Researcher: What is the target, and what is the starting binder?

Modeller: The target is putative cysteine repeat modular protein 1, PbCRM1, from Campylobacter hominis, possibly just one domain of it. The binder is a 93-residue minibinder.

Researcher: The target sequence is: MIFDELKEKLKLIPIANYAQIAQNGDYLIYDSSSRENANTQIRNFQIILARNTLEMETYSILKELKDMEDKIFRFESERRQTILNGVKSAFITNTLYAYIFSLEIKEKRVC

The starting binder is: GLSPEEQAQQARQAERAQMLWDINLLIAEAFEGYDELGSEELKAAFRPQVEAIEAAYKHFNRVLGENLARAREIYRELRRMLLDLIEDIEAAQ

Backbone model:
Amino acid sequence: MIFDELKEKLKLIPIANYAQIAQNGDYLIYDSSSRENANTQIRNFQIILARNTLEMETYSILKELKDMEDKIFRFESERRQTILNGVKSAFITNTLYAYIFSLEIKEKRVC
Amino acid sequence: GLSPEEQAQQARQAERAQMLWDINLLIAEAFEGYDELGSEELKAAFRPQVEAIEAAYKHFNRVLGENLARAREIYRELRRMLLDLIEDIEAAQ
């Protein structure tokens, strides 16, 4: 399913909440699942790139952001709509900085 | 929910994140311009400014985790250095 595809292809560490982020890494939170209608499933995820600011280089993080956006949209297909609702940043700790991708995936059922 | 003190703490953390986001965007713009310079002479002329910015960025990241008031001062200077570099590269081309 799409959760396993995101985790495997993007090499993300699945977690339940931000408190589990203790070091550099790329993380995946599965926020919610709902039905838009009988034929369409909506799933919301967060992809989190956490980086220690003392280890950040001047131009590597923005390349990582662009690379992640490109990878996310490669999940687009005939039966799957990939919506990036936004990218924001936050400090998880005083030195652990994160870029947070709010991802919505709509999938149509095969009939 | 949040107490006034908790709201103030969230605002300080949001400010830290915004300052770093703004600096990272300016670095991307300035260093793209530097990397695209067509001559080795121009790159050599700007290399001291680039190196100064790299050092200031590392300093900013360290202070940002320790002292927000001091980080604001460094943010203003680092932003000025980056805008100056962007402008100077544009003028040289």

Where do they meet?

Modeller: Two binder helices lie across a site of helices, strands and loops. The first reaches target F91, N94, Y97, Y99, T58, Y59 and L62, among others, and the second meets target T53, L54, M56, T58 and F91. All structures and binding changes here are computed, with no measurement to confirm them.

Researcher: Would R to S at position 16, with I to S at 27, help or hurt?

Modeller: Hurt, by prediction. Binder R16 packs against target F91 and N94 and hydrogen-bonds to the N94 backbone, whereas the short serine keeps only F91. Binder S27 still touches target T58, but with less nonpolar surface. Despite new contacts elsewhere, binder L20 also loses target F91. The starting design stays.

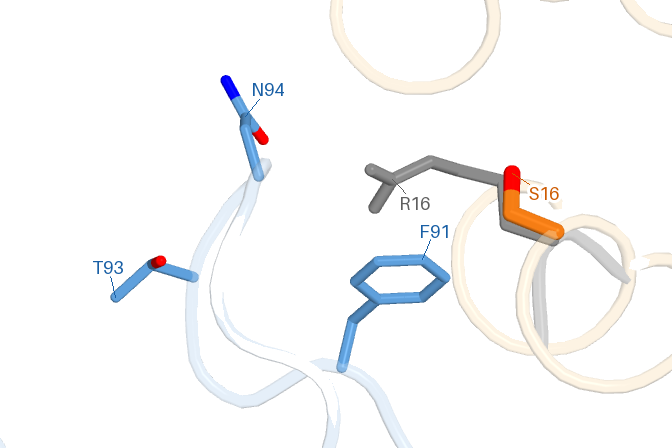
R to S at binder position 16 beside target F91 and N94, with the old side chain gray, the new one orange and target residues blue. Here and below, any dashes link polar atoms that lie close in one sampled model; the description keeps to bonds found in a majority of the models.

Researcher: What would you anticipate from A to E at position 17, L to D at 25 and G to D at 65?

Modeller: A predicted decline, with no reliable placement on the target. Binder A17 sits against target A90 and F91, where a larger, charged group may fit poorly. Binder L25 has no steady contact and G65 only grazes target N94, but aspartates could weaken their helices.

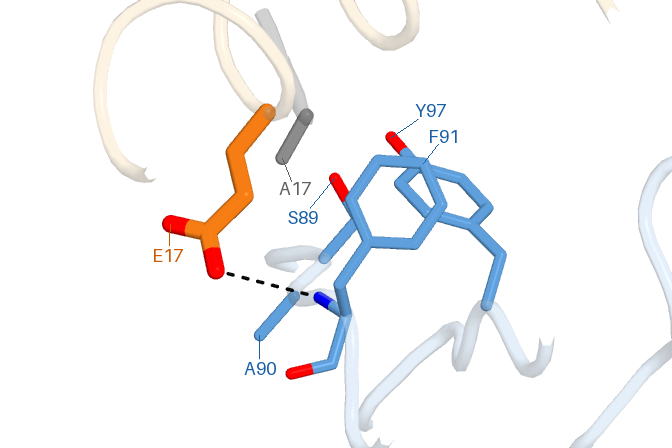
A to E at binder position 17, with target S89, A90, F91 and Y97.

Researcher: Evaluate R to K at position 16, I to V at 27 and L to H at 64.

Modeller: Predicted affinity falls sharply, and the pose becomes uncertain. Binder R16 and L64 both rest on target F91. Lysine has fewer ways to hydrogen-bond than arginine, and histidine is more polar than leucine, so that patch may suffer. The trim at binder 27, beside target T58, cannot be judged separately.

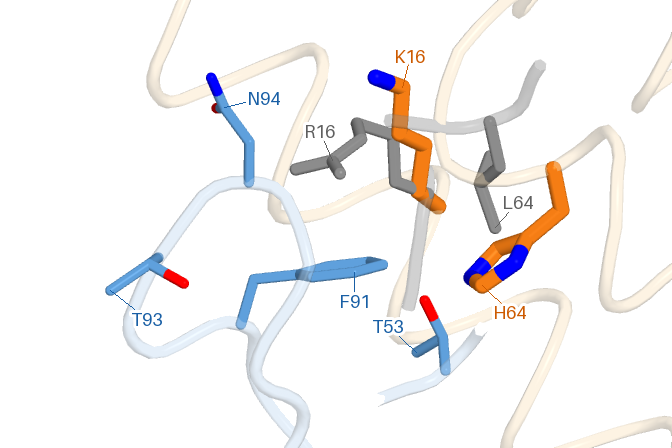
R to K at binder position 16 and L to H at 64, with target T53, F91 and N94.

Researcher: Is Y to E at position 57, with N to R at 61 and L to Q at 64, a gain or a loss?

Modeller: Seemingly a large loss, with no dependable complex predicted. Binder Y57 packs on target M56 and T58, N61 hydrogen-bonds to the target T53 backbone, and L64 covers target F91. Charged or polar replacements probably disrupt this face of the second helix.

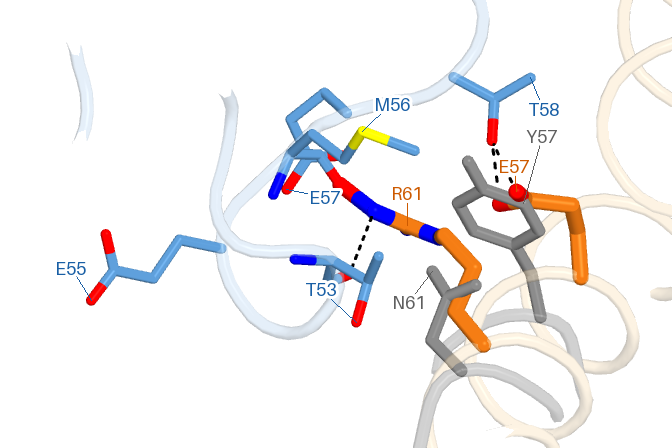
N to R at binder position 61 and Y to E at 57, with target T53, M56, E57 and T58.

Researcher: How does G to A at position 65, with N to D at 67, compare?

Modeller: It is predicted to bind much more tightly. The contacts hardly explain it: binder A65 brushes target N94 and T95, where glycine brushes only N94, and binder loop position 67 has no steady contact either way. Alanine may steady the helix, though neither substitution is isolated. Both carry forward in the best design so far.

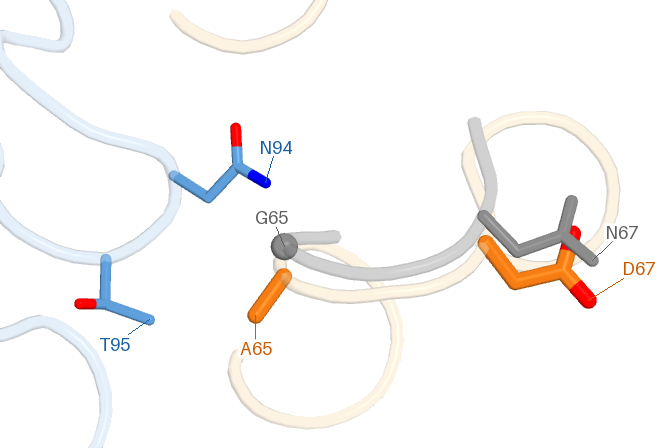
G to A at binder position 65 and N to D at 67, with target N94 and T95.

Researcher: Would L to M at position 20, with W to F at 21, help or hurt?

Modeller: The prediction says hurt. Binder M20 keeps leucine's contacts with target F91 and Y97 and adds T53 and M56. Binder F21 keeps target Y99 and picks up K88, but loses tryptophan's packing on V87 and S89. The smaller ring may cover the strand less well.

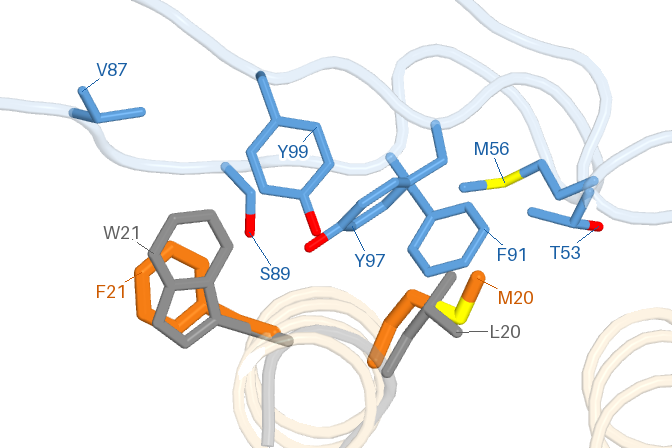
W to F at binder position 21 and L to M at 20, with target M56, V87, S89, F91, Y97 and Y99.

Researcher: What about D to N at position 35, K to A at 58 and A to G at 65?

Modeller: I would expect a steep decline. Binder 35 loses a faint touch on target Y59, and binder 58 has no steady contact before or after. Binder G65 no longer reaches target T95, while binder R16 loses target N94 and F31 loses target Y59. Since binder D67 remains, this hints that the alanine matters.

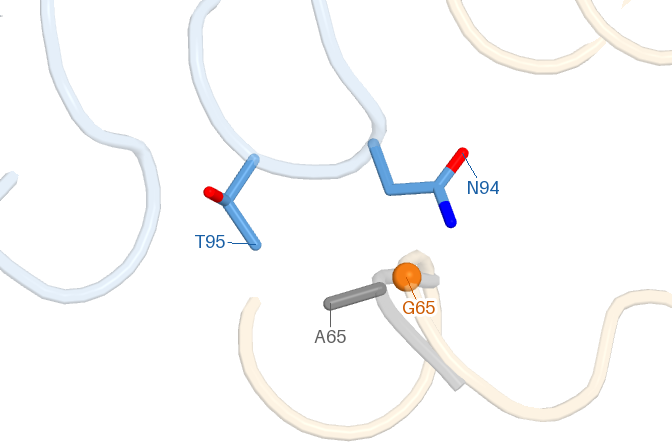
A to G at binder position 65, with target N94 and T95.

Researcher: Evaluate A to G at position 17, E to Q at 54 and K to H at 58.

Modeller: Computed affinity decreases. Binder G17 trades packing on target A90 for a backbone hydrogen bond to target Y97, and binder W21 loses target V87. Binder Q54 packs more closely on target T58, and H58 hydrogen-bonds to target E57. Those additions may not repay lost packing and a more flexible helix.

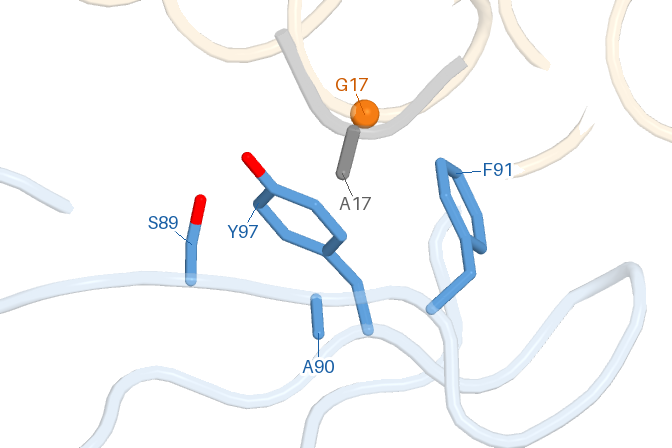
A to G at binder position 17, with target S89, A90, F91 and Y97.

Researcher: Is K to G at position 58, with R to G at 62, a gain or a loss?

Modeller: A predicted loss, which the contacts do not explain. Binder 58 still has no steady partner, and binder 62 still only skims target L54. Two glycines plausibly loosen the second helix.

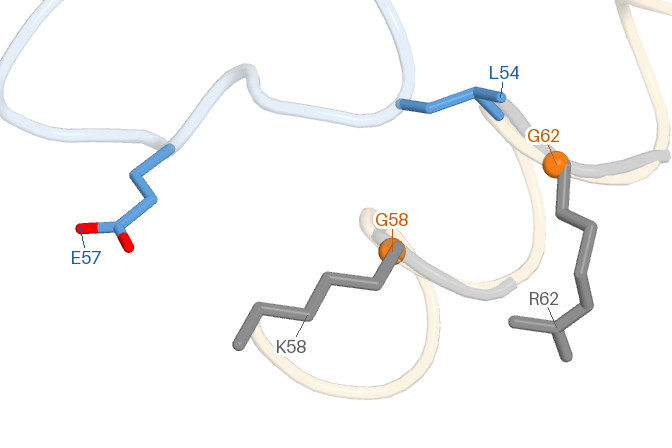
R to G at binder position 62 and K to G at 58, with target L54 and E57.

Researcher: Describe binding with L to A at position 20, Y to P at 57 and A to M at 65.

Modeller: It is modelled as far weaker, without a trustworthy pose. Alanine shortens binder L20, which rests on target F91 and Y97. Proline removes the binder Y57 ring from target M56, E57, T58 and I61, and may kink the helix. Binder M65 could also crowd target N94 and T95.

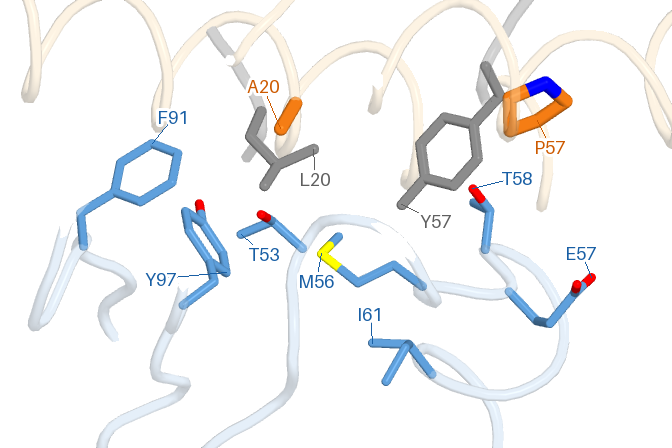
Y to P at binder position 57 and L to A at 20, with target M56, T58, I61, F91 and Y97.

Researcher: Would L to N at position 20, with W to M at 21, help or hurt?

Modeller: Hurt badly, in a prediction that finds no convincing arrangement. Binder L20 meets the rings of target F91 and Y97, and binder W21 spans target V87, S89 and Y99. A polar amide and a narrow, flexible chain probably cover these surfaces poorly.

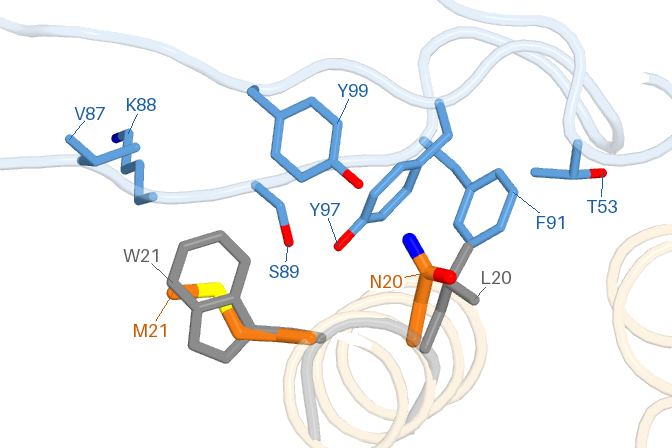
W to M at binder position 21 and L to N at 20, laid onto the earlier design's pose, with target V87, S89, F91, Y97 and Y99.

Researcher: What would you anticipate from A to L at position 17, V to A at 50 and E to D at 54?

Modeller: A large predicted decline, with the pose unresolved. Leucine may be too bulky where binder A17 meets target A90. Binder V50 only brushes target Y59, and binder E54 brushes target T58 and Y59; shortening them may also contribute.

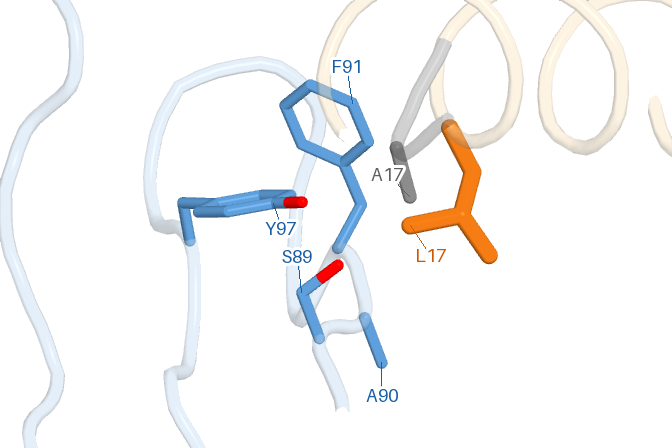
A to L at binder position 17, with target S89, A90, F91 and Y97.

Researcher: Evaluate F to M at position 31 and L to Y at 64.

Modeller: Expected affinity drops steeply, and no clear pose emerges. Methionine removes the binder F31 ring from target T58 and Y59, while tyrosine may not fit where binder L64 meets target F91. Shape seems to matter as well as hydrophobicity.

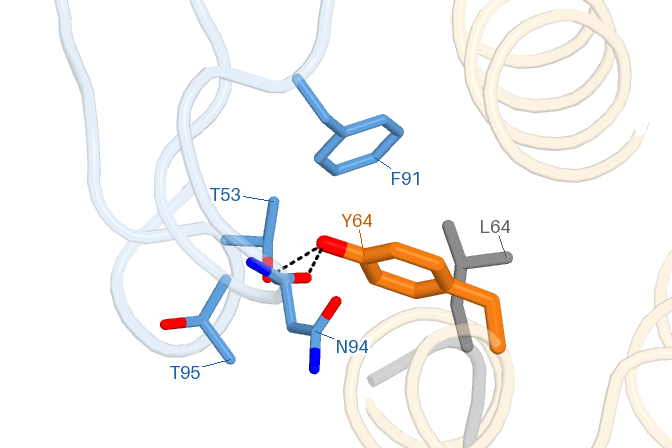
L to Y at binder position 64, with target T53, F91, N94 and T95.

Researcher: Is N to V at position 24, with I to V at 27 and Y to F at 57, a gain or a loss?

Modeller: A gain, according to the prediction. Binder V24 keeps target I61 and replaces asparagine's hydrogen bond to target Y99 with packing, which may suit those hydrophobic neighbours. Binder V27 keeps target T58, and binder F57 keeps all the tyrosine's packing partners. Elsewhere, binder R16 adds a hydrogen bond to target N94, and binder E32 gains packing on target L62 and a salt bridge to K66. Credit cannot be divided, and all three substitutions enter the best design so far.

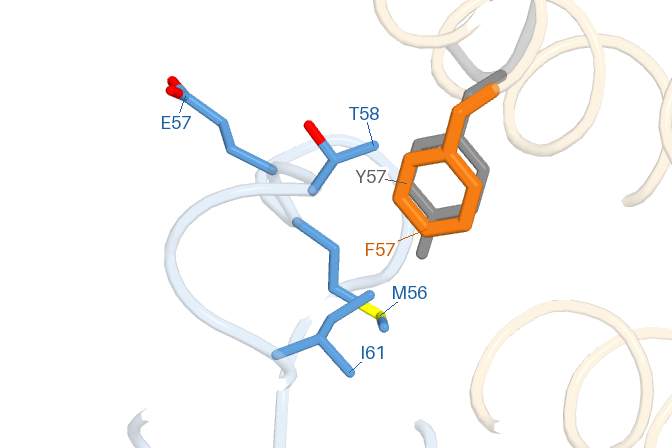
Y to F at binder position 57, with target M56, E57, T58 and I61.

Researcher: How does a candidate with R to W at position 16, L to I at 20 and R to S at 62 compare?

Modeller: Predicted binding is much weaker, with no settled placement. Tryptophan is unlikely to reproduce binder R16's hydrogen bonds to target N94, and isoleucine branches differently where binder L20 meets target F91 and Y97. Binder R62 has only a glancing contact with target L54 to lose.

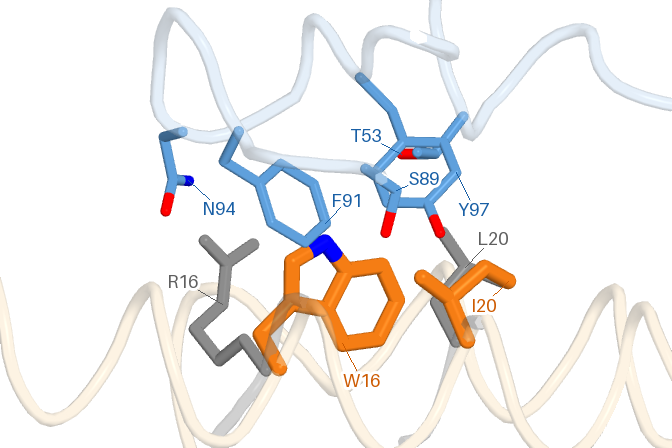
R to W at binder position 16 and L to I at 20, laid onto the earlier design's pose, with target F91, N94 and Y97.

Researcher: Would R to S at position 16, with A to S at 65, help or hurt?

Modeller: It is predicted to hurt greatly. Binder S16 keeps target F91 but loses N94. Binder A65, which now has a backbone hydrogen bond to target N94, becomes a serine that only skims N94 and T95. A new hydrogen bond from binder Q13 to target N94 apparently cannot compensate.

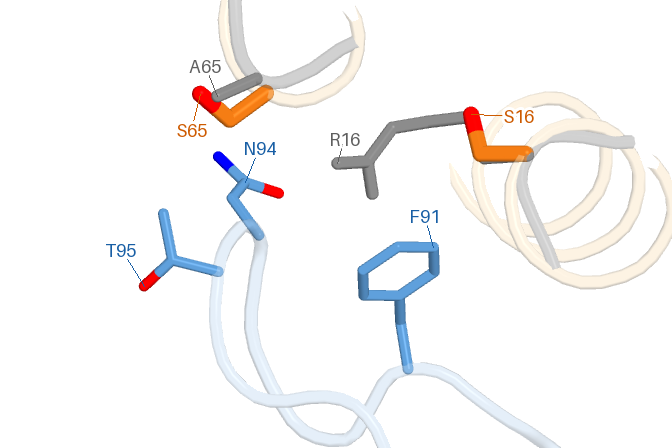
R to S at binder position 16 and A to S at 65, with target F91, N94 and T95.

Researcher: What would you anticipate from R to M at position 16 and F to R at 31?

Modeller: A marked decline in computed binding. Binder M16 packs on target F91 and N94, but without arginine's hydrogen bonds. Binder R31 touches target Y59, whereas phenylalanine rests on T58. Binder W21 gains target L65, but the salt bridge to target K66 and some other packing disappear. Packing alone may be insufficient at binder 16.

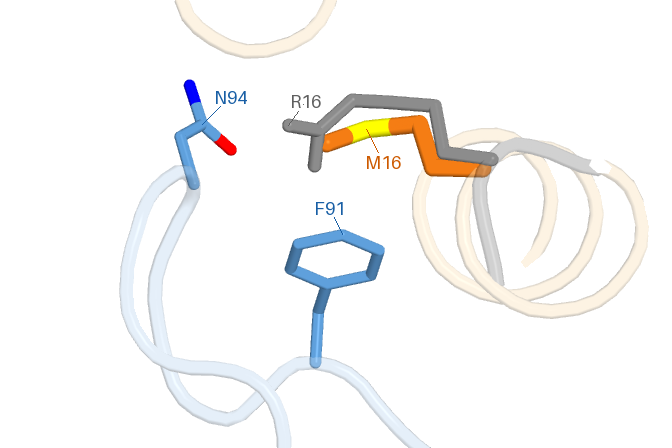
R to M at binder position 16, with target F91 and N94.

Researcher: Evaluate E to K at position 32 and A to G at 65.

Modeller: Predicted affinity decreases greatly. Binder K32 loses both target L62 and the salt bridge to K66, which it may now repel. Binder G65 loses the backbone hydrogen bond to target N94, and binder V24 lets go of target I61 and Y99. Either substitution could be responsible.

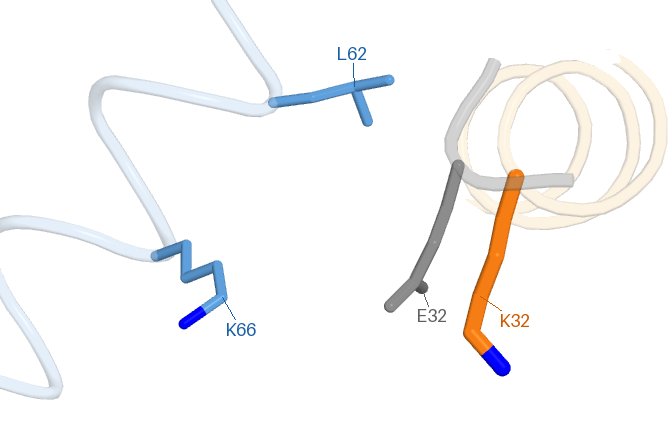
E to K at binder position 32, with target L62 and K66.

Researcher: Is A to M at position 28, with E to D at 54, a gain or a loss?

Modeller: A predicted gain, and both are kept. Binder A28 hardly reaches target L62, while methionine packs on L62 and L65, plausibly filling spare hydrophobic space. Binder D54 keeps the packing on target T58 and adds hydrogen bonds to its side chain and backbone. Binder E32 loses target L62. The same aspartate appears in an earlier losing candidate, so its own contribution is uncertain.

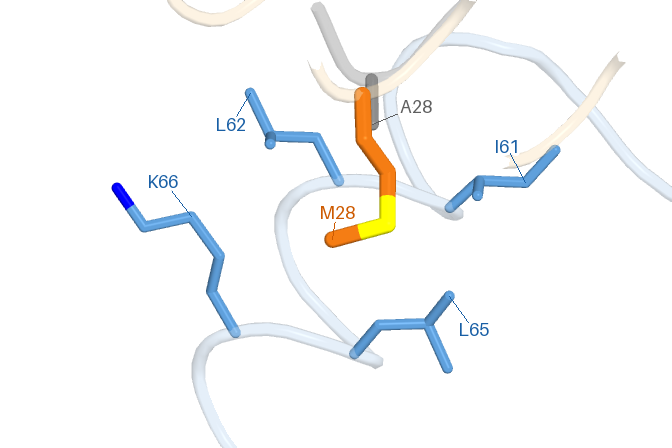
A to M at binder position 28, with target I61, L62, L65 and K66.

Researcher: Which design is best overall?

Modeller: This last one, with a confidently modelled interface and much stronger predicted binding than the start. It carries V24, V27, M28, D54, F57, A65 and D67. Its sequence is: GLSPEEQAQQARQAERAQMLWDIVLLVMEAFEGYDELGSEELKAAFRPQVEAIDAAFKHFNRVLAEDLARAREIYRELRRMLLDLIEDIEAAQ

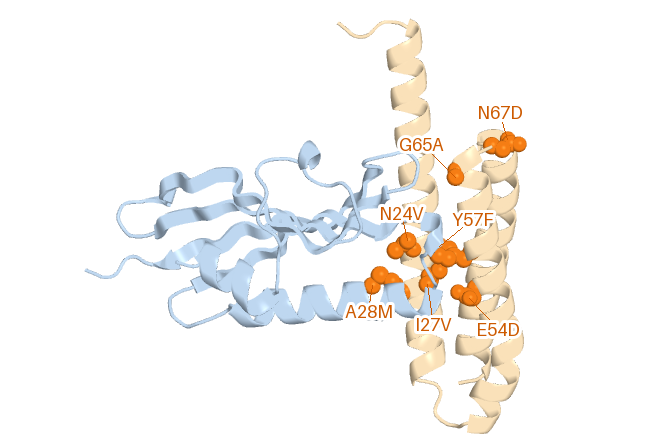
The final complex, with the target pale blue, the binder pale orange and side chains that differ from the start as orange spheres.

Researcher: What does this target want from a binder?

Modeller: Because substitutions come in groups, each preference is an inference. Around target F91, N94 and Y97, the predictions favor binder R16 for reach and hydrogen bonding, small alanines at 17 and 65, and leucines at 20 and 64. They favor the broad binder W21 across target V87, S89 and Y99.

Along the target's helical surface, they favor nonpolar binder V24, V27 and M28 against target I61, T58, L62 and L65, and aromatic binder F31 and F57 around target T58. The favored polar partners are binder E32 for target K66, binder D54 for target T58 and binder N61 for the target T53 backbone.

They disfavor glycine or proline within the binder's helices, bulk at 17 or 65, polar replacements at 20 or 64, a smaller side chain at 21, a positive charge at 32, and giving up the arginine at 16.